Q: The target is the PTS system D-mannitol-specific IIA component (Fru family), from bacteria.

Target sequence: MTIFNAGNINLTTDANSVKDAIITVGKLLSDNGYVDVGYIDAMLKREGVISTYVGNGVAVPHGIAGSDGLIFKSGISLIRLPHGIKWSDDDEARIIIGIAGKDGTHMDILGKIAMVCSDEDNVEKLLNAESAEEIVKIFEEYEE

Starting antibody Fv: VH: QVQLQESGPGLVKPSQTLSLTCSFSGFSLSDLDYGFGWIRQPSGKGLEWLAYIDFEGFAIYNPSLKSRLTISKDTSKNQVSLKITSVTAADTAVYFCARVNGPAFKYWGQGTLVTVSS VL: DIQMTQSTSSLSASVGDRVTITCRASQRIGNRLAWYQQKPGKAVKLLIYYASRLESGVPSRFSGSGSGTDYTLTISSLQQEDFATYFCQQSTLFISTFGQGTKLEIK

A model of the two together, with the target as the first chain:
């Protein structure tokens, strides 16, 4: 089953804060049947422990330890912020990827995101993509 | 008084598995949930990052070496370990463990020399 | 993979000199750059993190600057104990890379 689904990607949304961005990607996961709505609060709590910003304009919000019971199936959501937002310190995030990993699969998902997004050329492709389907292809091309 | 100490075999034969252990004092893996890395340095050469493990147990590896590397934590022993399979002479180096505070490796061990020789 | 290049492998200087060591990333890395000092027989020492933040206990003669792809470590007035090898390091999406090192030697 593919973790990346075009229905979980929103390229036209906006967010004014870290909290707004996390709520938005969490709501995509909830609305599309990946998580219980309570998972959004678990994601906000997790950001408060150690920030989920990981570099290259990318943040990877996910639920706090012990929130697995709120996850129905594994998947990701993605939003792209046209103006970016200040995430912490001097960091600006433009790609926000919400992660739901049933039975500990979030670590495999994080690994794939790290491999794709550590390359600035791939981040530029994500920023310039014209459709959600293009985003999915970028991640699927690096499946190997 | 944070201190890290590497322990390794000293000498390993080609094709064998190299096992390294990092032991800690001055903190506990259960108290603060820090991240840890392994770095190596061949004689007269630069530093090469090998692996990282975060407080949640997420592990990630140097892409050029990832098929041969395994990093793990043992909270009960207050230890982090690294295994490197199928070693060759190119794996001869001083091996360091280090603790991450934020984006950087703040505390380093003294290093342990591992020589791969038949 | 992000490559970190320290174009100068060795640098000679005298006590009291101002020394600048450079580091170039193969792509933009923002503020996720650190500088380390290595001396034989001693543990590696973190000097600078987040490109420009001085680590606690490091003398104020050390400073870091740069953004985008180009970063510098500056020692404003070189001291006897500063002769060492200096490494830059990036850490983006959990993946770290070190520069090759710049050895600072007594002239």
């Amino acid at each position: 089953m593919t973790i990346f689904n075009a229905g979980n990607i929103n390229l036209t949304t906006d967010a004014n804060s870290v909290k707004d961005a996390i709520i938005t990607v969490g709501k995509l996961l909830s609305d599309n049947g990946y998580v219980d709505v309570g998972y959004i609060d678990a994601m906000l709590k997790r950001e408060g422990v150690i920030s989920t910003y990981v570099g290259n304009g990318v943040a990877v919000p996910h639920g706090i330890a012990g929130s697995d019971g709120l996850i129905f199936k594994s998947g990701i959501s993605l939003i792209r912020l046209p103006h970016g937002i200040k995430w912490s310190d001097d960091d600006e995030a433009r790609i926000i990827i919400g992660i739901a990993g049933k039975d500990g699969t979030h670590m495999d998902i994080l690994g794939k995101i790290a491999m794709v997004c550590s390359d600035e050329d791939n981040v530029e492709k994500l920023l310039n993509a014209e459709s959600a389907e293009e985003i999915v292809k970028i991640f699927e091309e690096y499946e190997e | 008084q944070v201190q890290l100490q590497e322990s390794g075999p000293g000498l390993v034969k080609p094709s064998q598995t190299l096992s390294l252990t990092c032991s800690f004092s001055g903190f506990s893996l259960s108290d603060l949930d820090y991240g840890f890395g392994w770095i190596r340095q061949p004689s007269g050469k630069g530093l090469e990052w090998l692996a990282y493990i975060d407080f949640e147990g997420f592990a990630i590896y140097n892409p050029s070496l990832k098929s041969r590397l395994t990093i793990s934590k043992d909270t009960s022993k207050n230890q982090v370990s690294l295994k490197i399979t199928s070693v060759t002479a190119a794996d001869t180096a001083v091996y360091f463990c280090a603790r991450v505070n934020g984006p950087a490796f703040k505390y380093w061990g003294q290093g342990t020399l591992v020589t791969v020789s038949s | 993979d992000i490559q970190m290049t320290q174009s100068t492998s060795s640098l000679s200087a005298s006590v009291g000199d101002r020394v600048t060591i450079t580091c170039r990333a193969s792509q933009r890395i923002g503020n996720r750059l650190a500088w380390y000092q290595q001396k034989p027989g001693k543990a590696v020492k973190l000097l600078i993190y987040y490109a420009s933040r001085l680590e606690s206990g490091v003398p104020s003669r050390f400073s870091g600057s740069g953004s985008g792809t180009d970063y510098t470590l500056t020692i404003s007035s070189l001291q006897q104990e500063d002769f060492a090898t200096y490494f830059c390091q990036q850490s983006t999406l959990f993946i770290s890379t070190f520069g090759q090192g710049t050895k600072l030697e007594i002239k």

A: Every structure and binding outcome here is a prediction, with no experiment behind it.

Q: Numbering runs sequentially along each chain, with H: and L: marking the antibody's heavy and light chains and target residues left unprefixed. What does L:Leu93Ile do?

A: L:Leu93, in CDR-L3, forms a backbone hydrogen bond with Val54 and nestles against Val54, Gly55, Ala114, Cys117 and Ser118. With isoleucine, computed binding goes down sharply. No reliable bound arrangement emerges, perhaps because branching next to the backbone suits this site poorly.

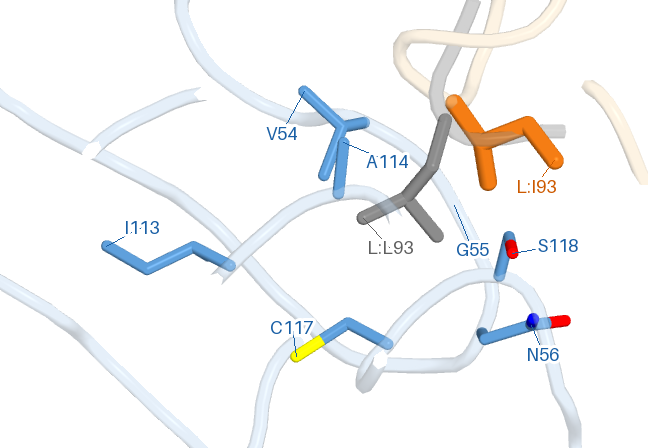
L:Leu93Ile near Val54, Ala114 and Cys117, with the old side chain gray, the new one orange and target residues blue. In every panel, a dashed line is a polar contact in that particular model; the discussion ignores those that don't recur across predictions.

Q: And L:Leu93Phe?

A: This replaces the same leucine, between the Val54 loop and the Ala114 helix. The variant scores far below the parent, still the starting design. Its placement is uncertain, and the result suggests that hydrophobicity alone cannot substitute for leucine's shape.

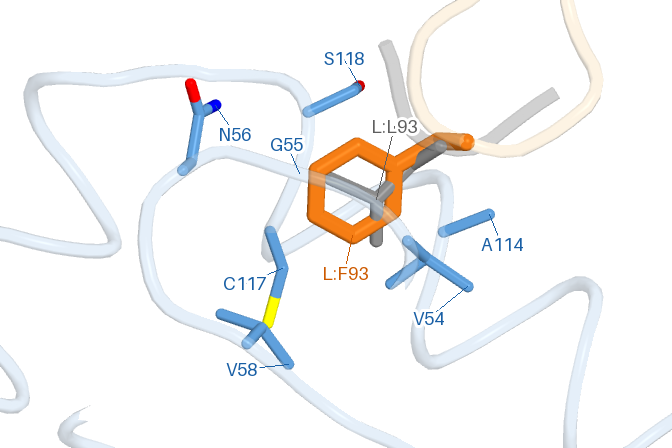
L:Leu93Phe among Val54, Val58, Ala114 and Cys117.

Q: What about H:Gly57Asp?

A: H:Gly57, in CDR-H2, only grazes Met107. The variant ranks better and becomes the parent. Aspartate also just brushes Met107, so the contacts do not explain the gain; it might restrain the loop more than glycine does.

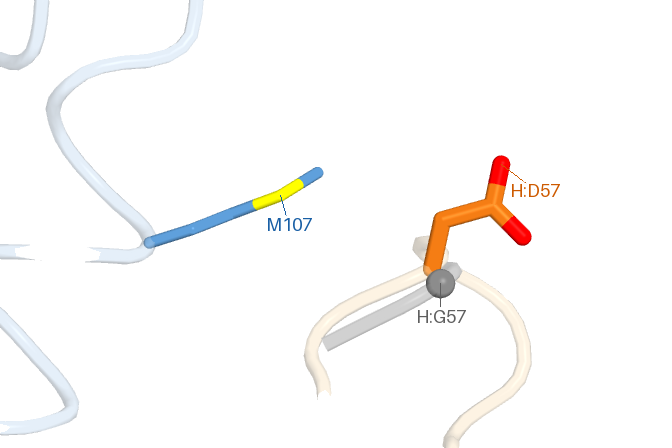
H:Gly57Asp beside Met107.

Q: How does H:Asp33Phe fare?

A: In this parent, H:Asp33 of CDR-H1 rests against Ile50. The change is predicted to weaken binding greatly. The complex cannot be modelled with confidence, and although a ring might seem suited to a hydrophobic neighbour, there may be too little room.

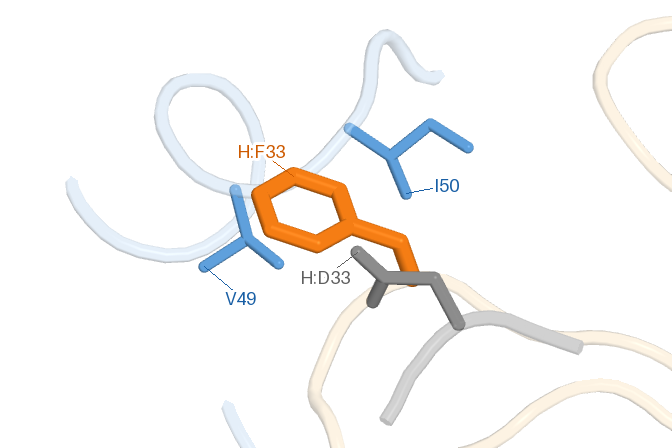
H:Asp33Phe beside Val49 and Ile50.

Q: What happens with L:Phe94Leu?

A: L:Phe94, in CDR-L3, lies against Val54 and Leu110. The variant ranks far worse. It has no dependable pose, possibly because the smaller leucine cannot span this hydrophobic patch as the flat ring does.

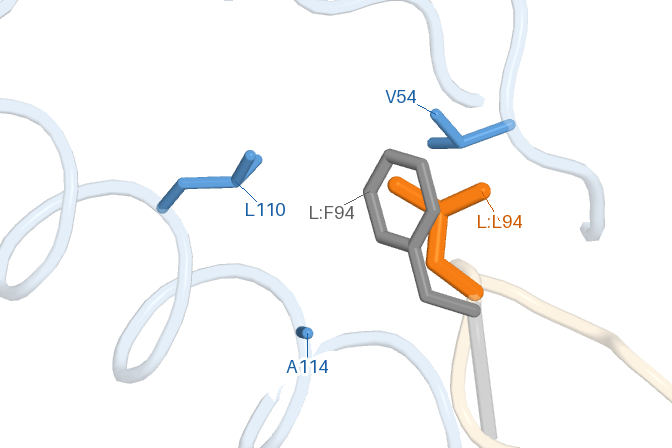
L:Phe94Leu with Val54, Leu110 and Ala114.

Q: And H:Glu56Gln + L:Asn31His together?

A: H:Glu56 lies along Arg46, forms a salt bridge with it and hydrogen-bonds to His62, while L:Asn31 skims Asp90 and Asp91. Computed binding goes down steeply, and the new contacts cannot be trusted. Losing the charge that pairs with Arg46 is a plausible cause, but neither change is tested alone.

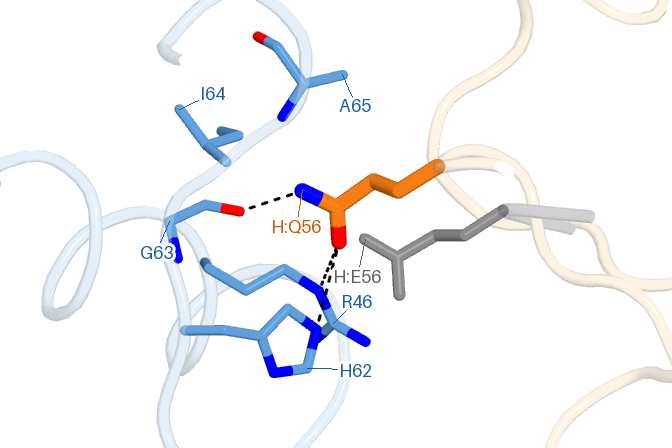
H:Glu56Gln near Arg46 and His62.

Q: What does H:Phe58Met do?

A: H:Phe58, in CDR-H2, covers Met107, Leu110 and Gly111 on a target helix. The variant is expected to be a much weaker binder. No clear binding mode appears; a flexible methionine may cover the shallow surface at Gly111 less well than a rigid ring.

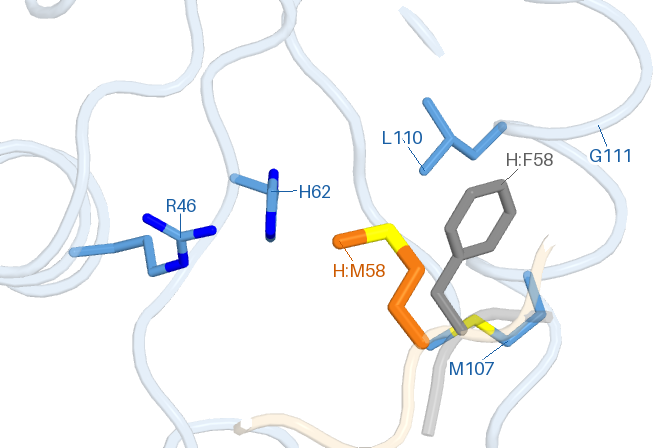
H:Phe58Met with Met107, Leu110 and Gly111.

Q: How about H:Asp33Gly?

A: This removes the side chain resting on Ile50. The variant scores above the parent and replaces it. Glycine makes only glancing contact with Val49 and Ile50, but neighbouring H:Leu32 now settles onto Val49. Less bulk may let the loop approach this nonpolar patch, which would also fit the phenylalanine result.

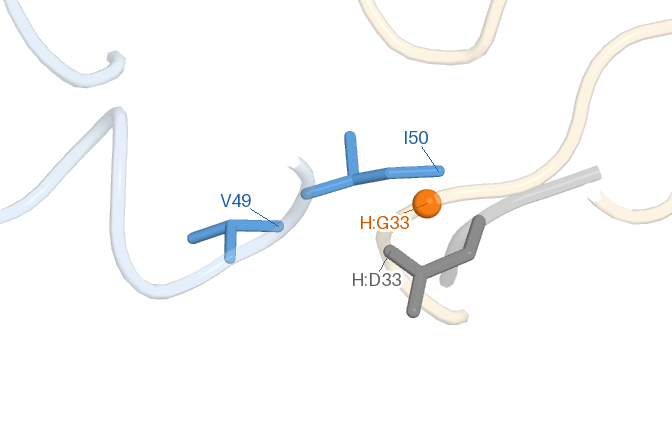
H:Asp33Gly beside Val49 and Ile50.

Q: What comes of H:Leu32His + H:Phe55Tyr?

A: H:Leu32 touches Val49, and H:Phe55 sits against Arg46, Val49 and Ile50. The pair ranks far worse and yields no convincing complex. Both changes bring polar groups to a largely hydrophobic contact, so either or both could be responsible.

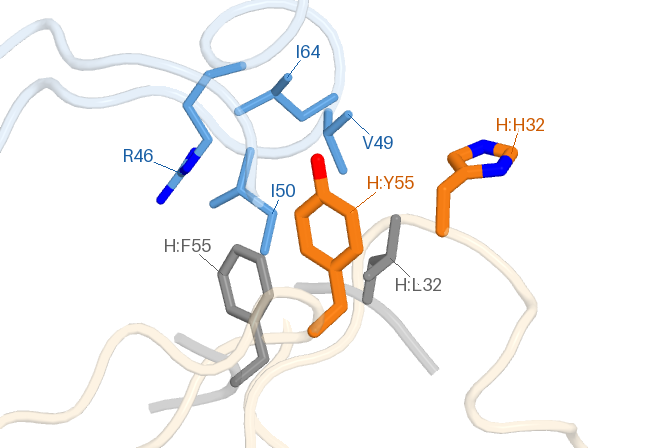
H:Leu32His + H:Phe55Tyr near Arg46, Val49 and Ile50.

Q: And H:Glu56Asp?

A: The parent's glutamate pairs with Arg46 and hydrogen-bonds to His62. Shortening it is predicted to weaken binding a great deal. Aspartate keeps both polar interactions but leans on Ala65 instead of Arg46. Elsewhere, H:Asp54 gains a salt bridge to Arg46 and L:Ile95 meets Ala114, while H:Phe58 loses Met107 and Gly111, and L:Leu93 loses Gly55. The shorter reach probably shifts the antibody at the expense of that packing.

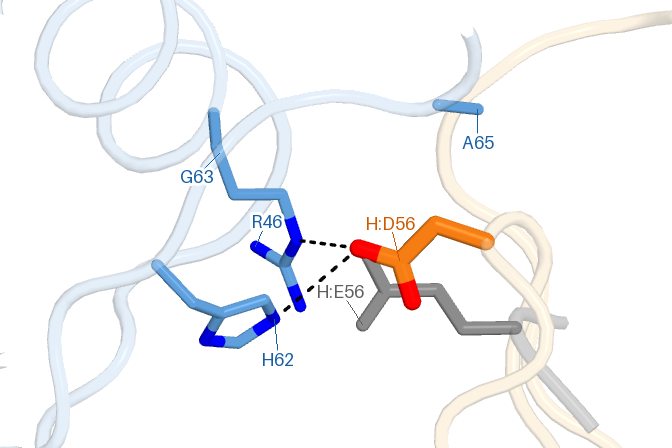
H:Glu56Asp with Arg46, His62 and Ala65.

Q: What about L:Arg28Lys?

A: L:Arg28, in CDR-L1, holds Glu120 through a salt bridge and a hydrogen bond from its own backbone. The variant scores below the parent. Lysine keeps the backbone bond but loses the salt bridge, and new contacts of H:Ile60 with Met115 and L:Tyr50 with Asp90 do not compensate. Arginine's longer reach and forked tip may suit Glu120 better.

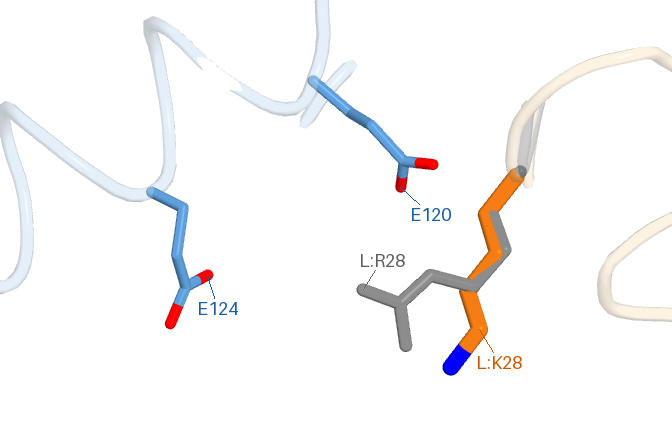
L:Arg28Lys near Glu120 and Glu124.

Q: How does L:Leu93Phe behave in the current parent, which carries H:Asp33Gly + H:Gly57Asp?

A: The leucine still contacts Val54, Gly55, Ala114, Cys117 and Ser118. Computed binding again goes down sharply. This time the ring can be placed, keeping those contacts and the backbone bond while adding Asn56 and Val58. However, H:Pro63 loses Met115 and L:Thr92 loses Asn56, suggesting that the extra bulk disturbs the surrounding fit.

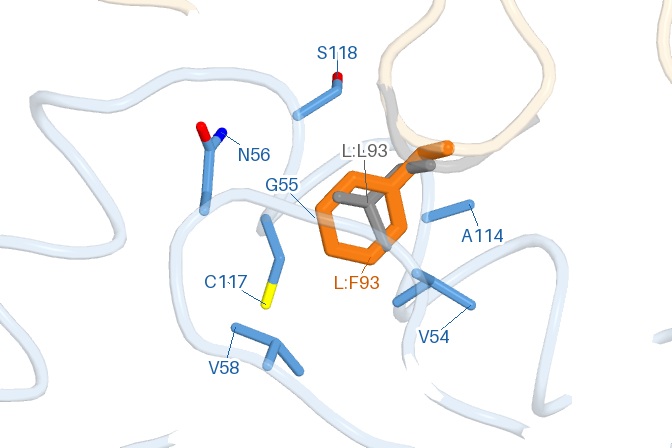
L:Leu93Phe among Val54, Asn56, Val58 and Cys117.

Q: What happens with H:Phe58Tyr + L:Arg32Met?

A: H:Phe58 covers Met107, Leu110 and Gly111, while L:Arg32 only just reaches Tyr53, Val54 and Gly55. This variant is expected to be a far weaker binder, and its position on the target is unresolved. Burying a hydroxyl or removing the arginine's charge could be costly, but the effects cannot be separated.

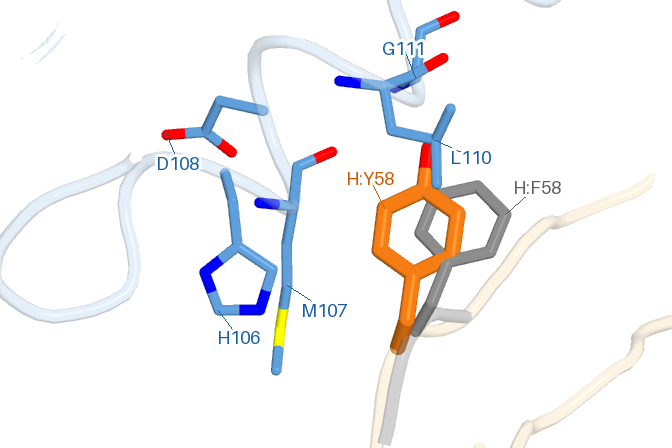
H:Phe58Tyr, overlaid on the parent's pose, near Met107, Leu110 and Gly111.

Q: And H:Ala59Thr + H:Asn101Asp?

A: Neither H:Ala59 in CDR-H2 nor H:Asn101 in CDR-H3 touches the target consistently. Computed binding goes up, and both changes are kept. The new residues make no lasting contact either, so any effect is presumably indirect, and neither can take the credit alone.

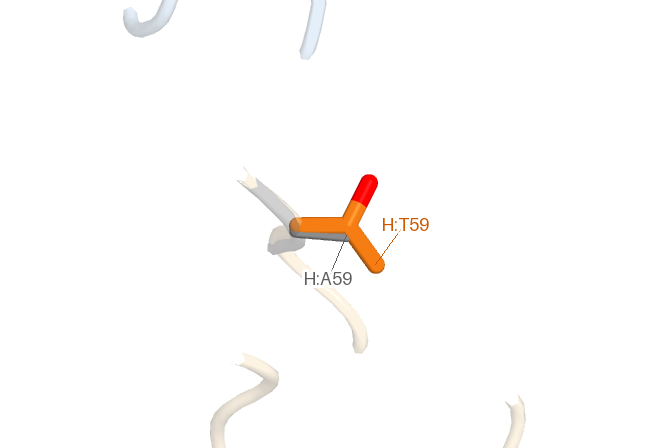
H:Ala59Thr, with no target residue close enough to draw.

Q: Which design ranks best overall?

A: The one carrying H:Asp33Gly + H:Gly57Asp + H:Ala59Thr + H:Asn101Asp. It ranks far better than the start, and its interface is predicted with confidence.

Its sequence: VH: QVQLQESGPGLVKPSQTLSLTCSFSGFSLSDLGYGFGWIRQPSGKGLEWLAYIDFEDFTIYNPSLKSRLTISKDTSKNQVSLKITSVTAADTAVYFCARVDGPAFKYWGQGTLVTVSS VL: DIQMTQSTSSLSASVGDRVTITCRASQRIGNRLAWYQQKPGKAVKLLIYYASRLESGVPSRFSGSGSGTDYTLTISSLQQEDFATYFCQQSTLFISTFGQGTKLEIK

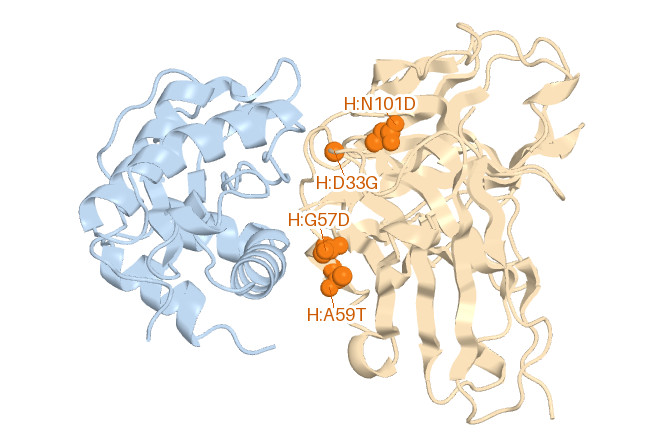
The whole final complex, with the target pale blue, the binder pale orange and side chains that differ from the start as orange spheres.

Q: What does this target want from a binder?

A: The predictions favor closely fitted hydrophobic side chains: leucine at L:93 between the Val54 loop and the Ala114 helix, phenylalanine at L:94 on Val54 and Leu110, and phenylalanine at H:58 over Met107, Leu110 and Gly111. H:Leu32 and H:Phe55 cover the patch around Val49, though their separate importance is untested.

They also favor long charged side chains, with glutamate at H:56 for Arg46 and His62, and arginine at L:28 for Glu120. Where direct contact is light or absent, they prefer glycine at H:33, aspartate at H:57, and H:Thr59 with H:Asp101, judged only as a pair.

They disfavor a bulky ring at H:33, replacing the rings at H:58 or L:94 with the nonaromatic residues tried, and probably polar groups in the hydrophobic patches. Even swaps that preserve charge or hydrophobicity lower computed binding at the main contacts, so side-chain length and shape appear to matter alongside chemical class.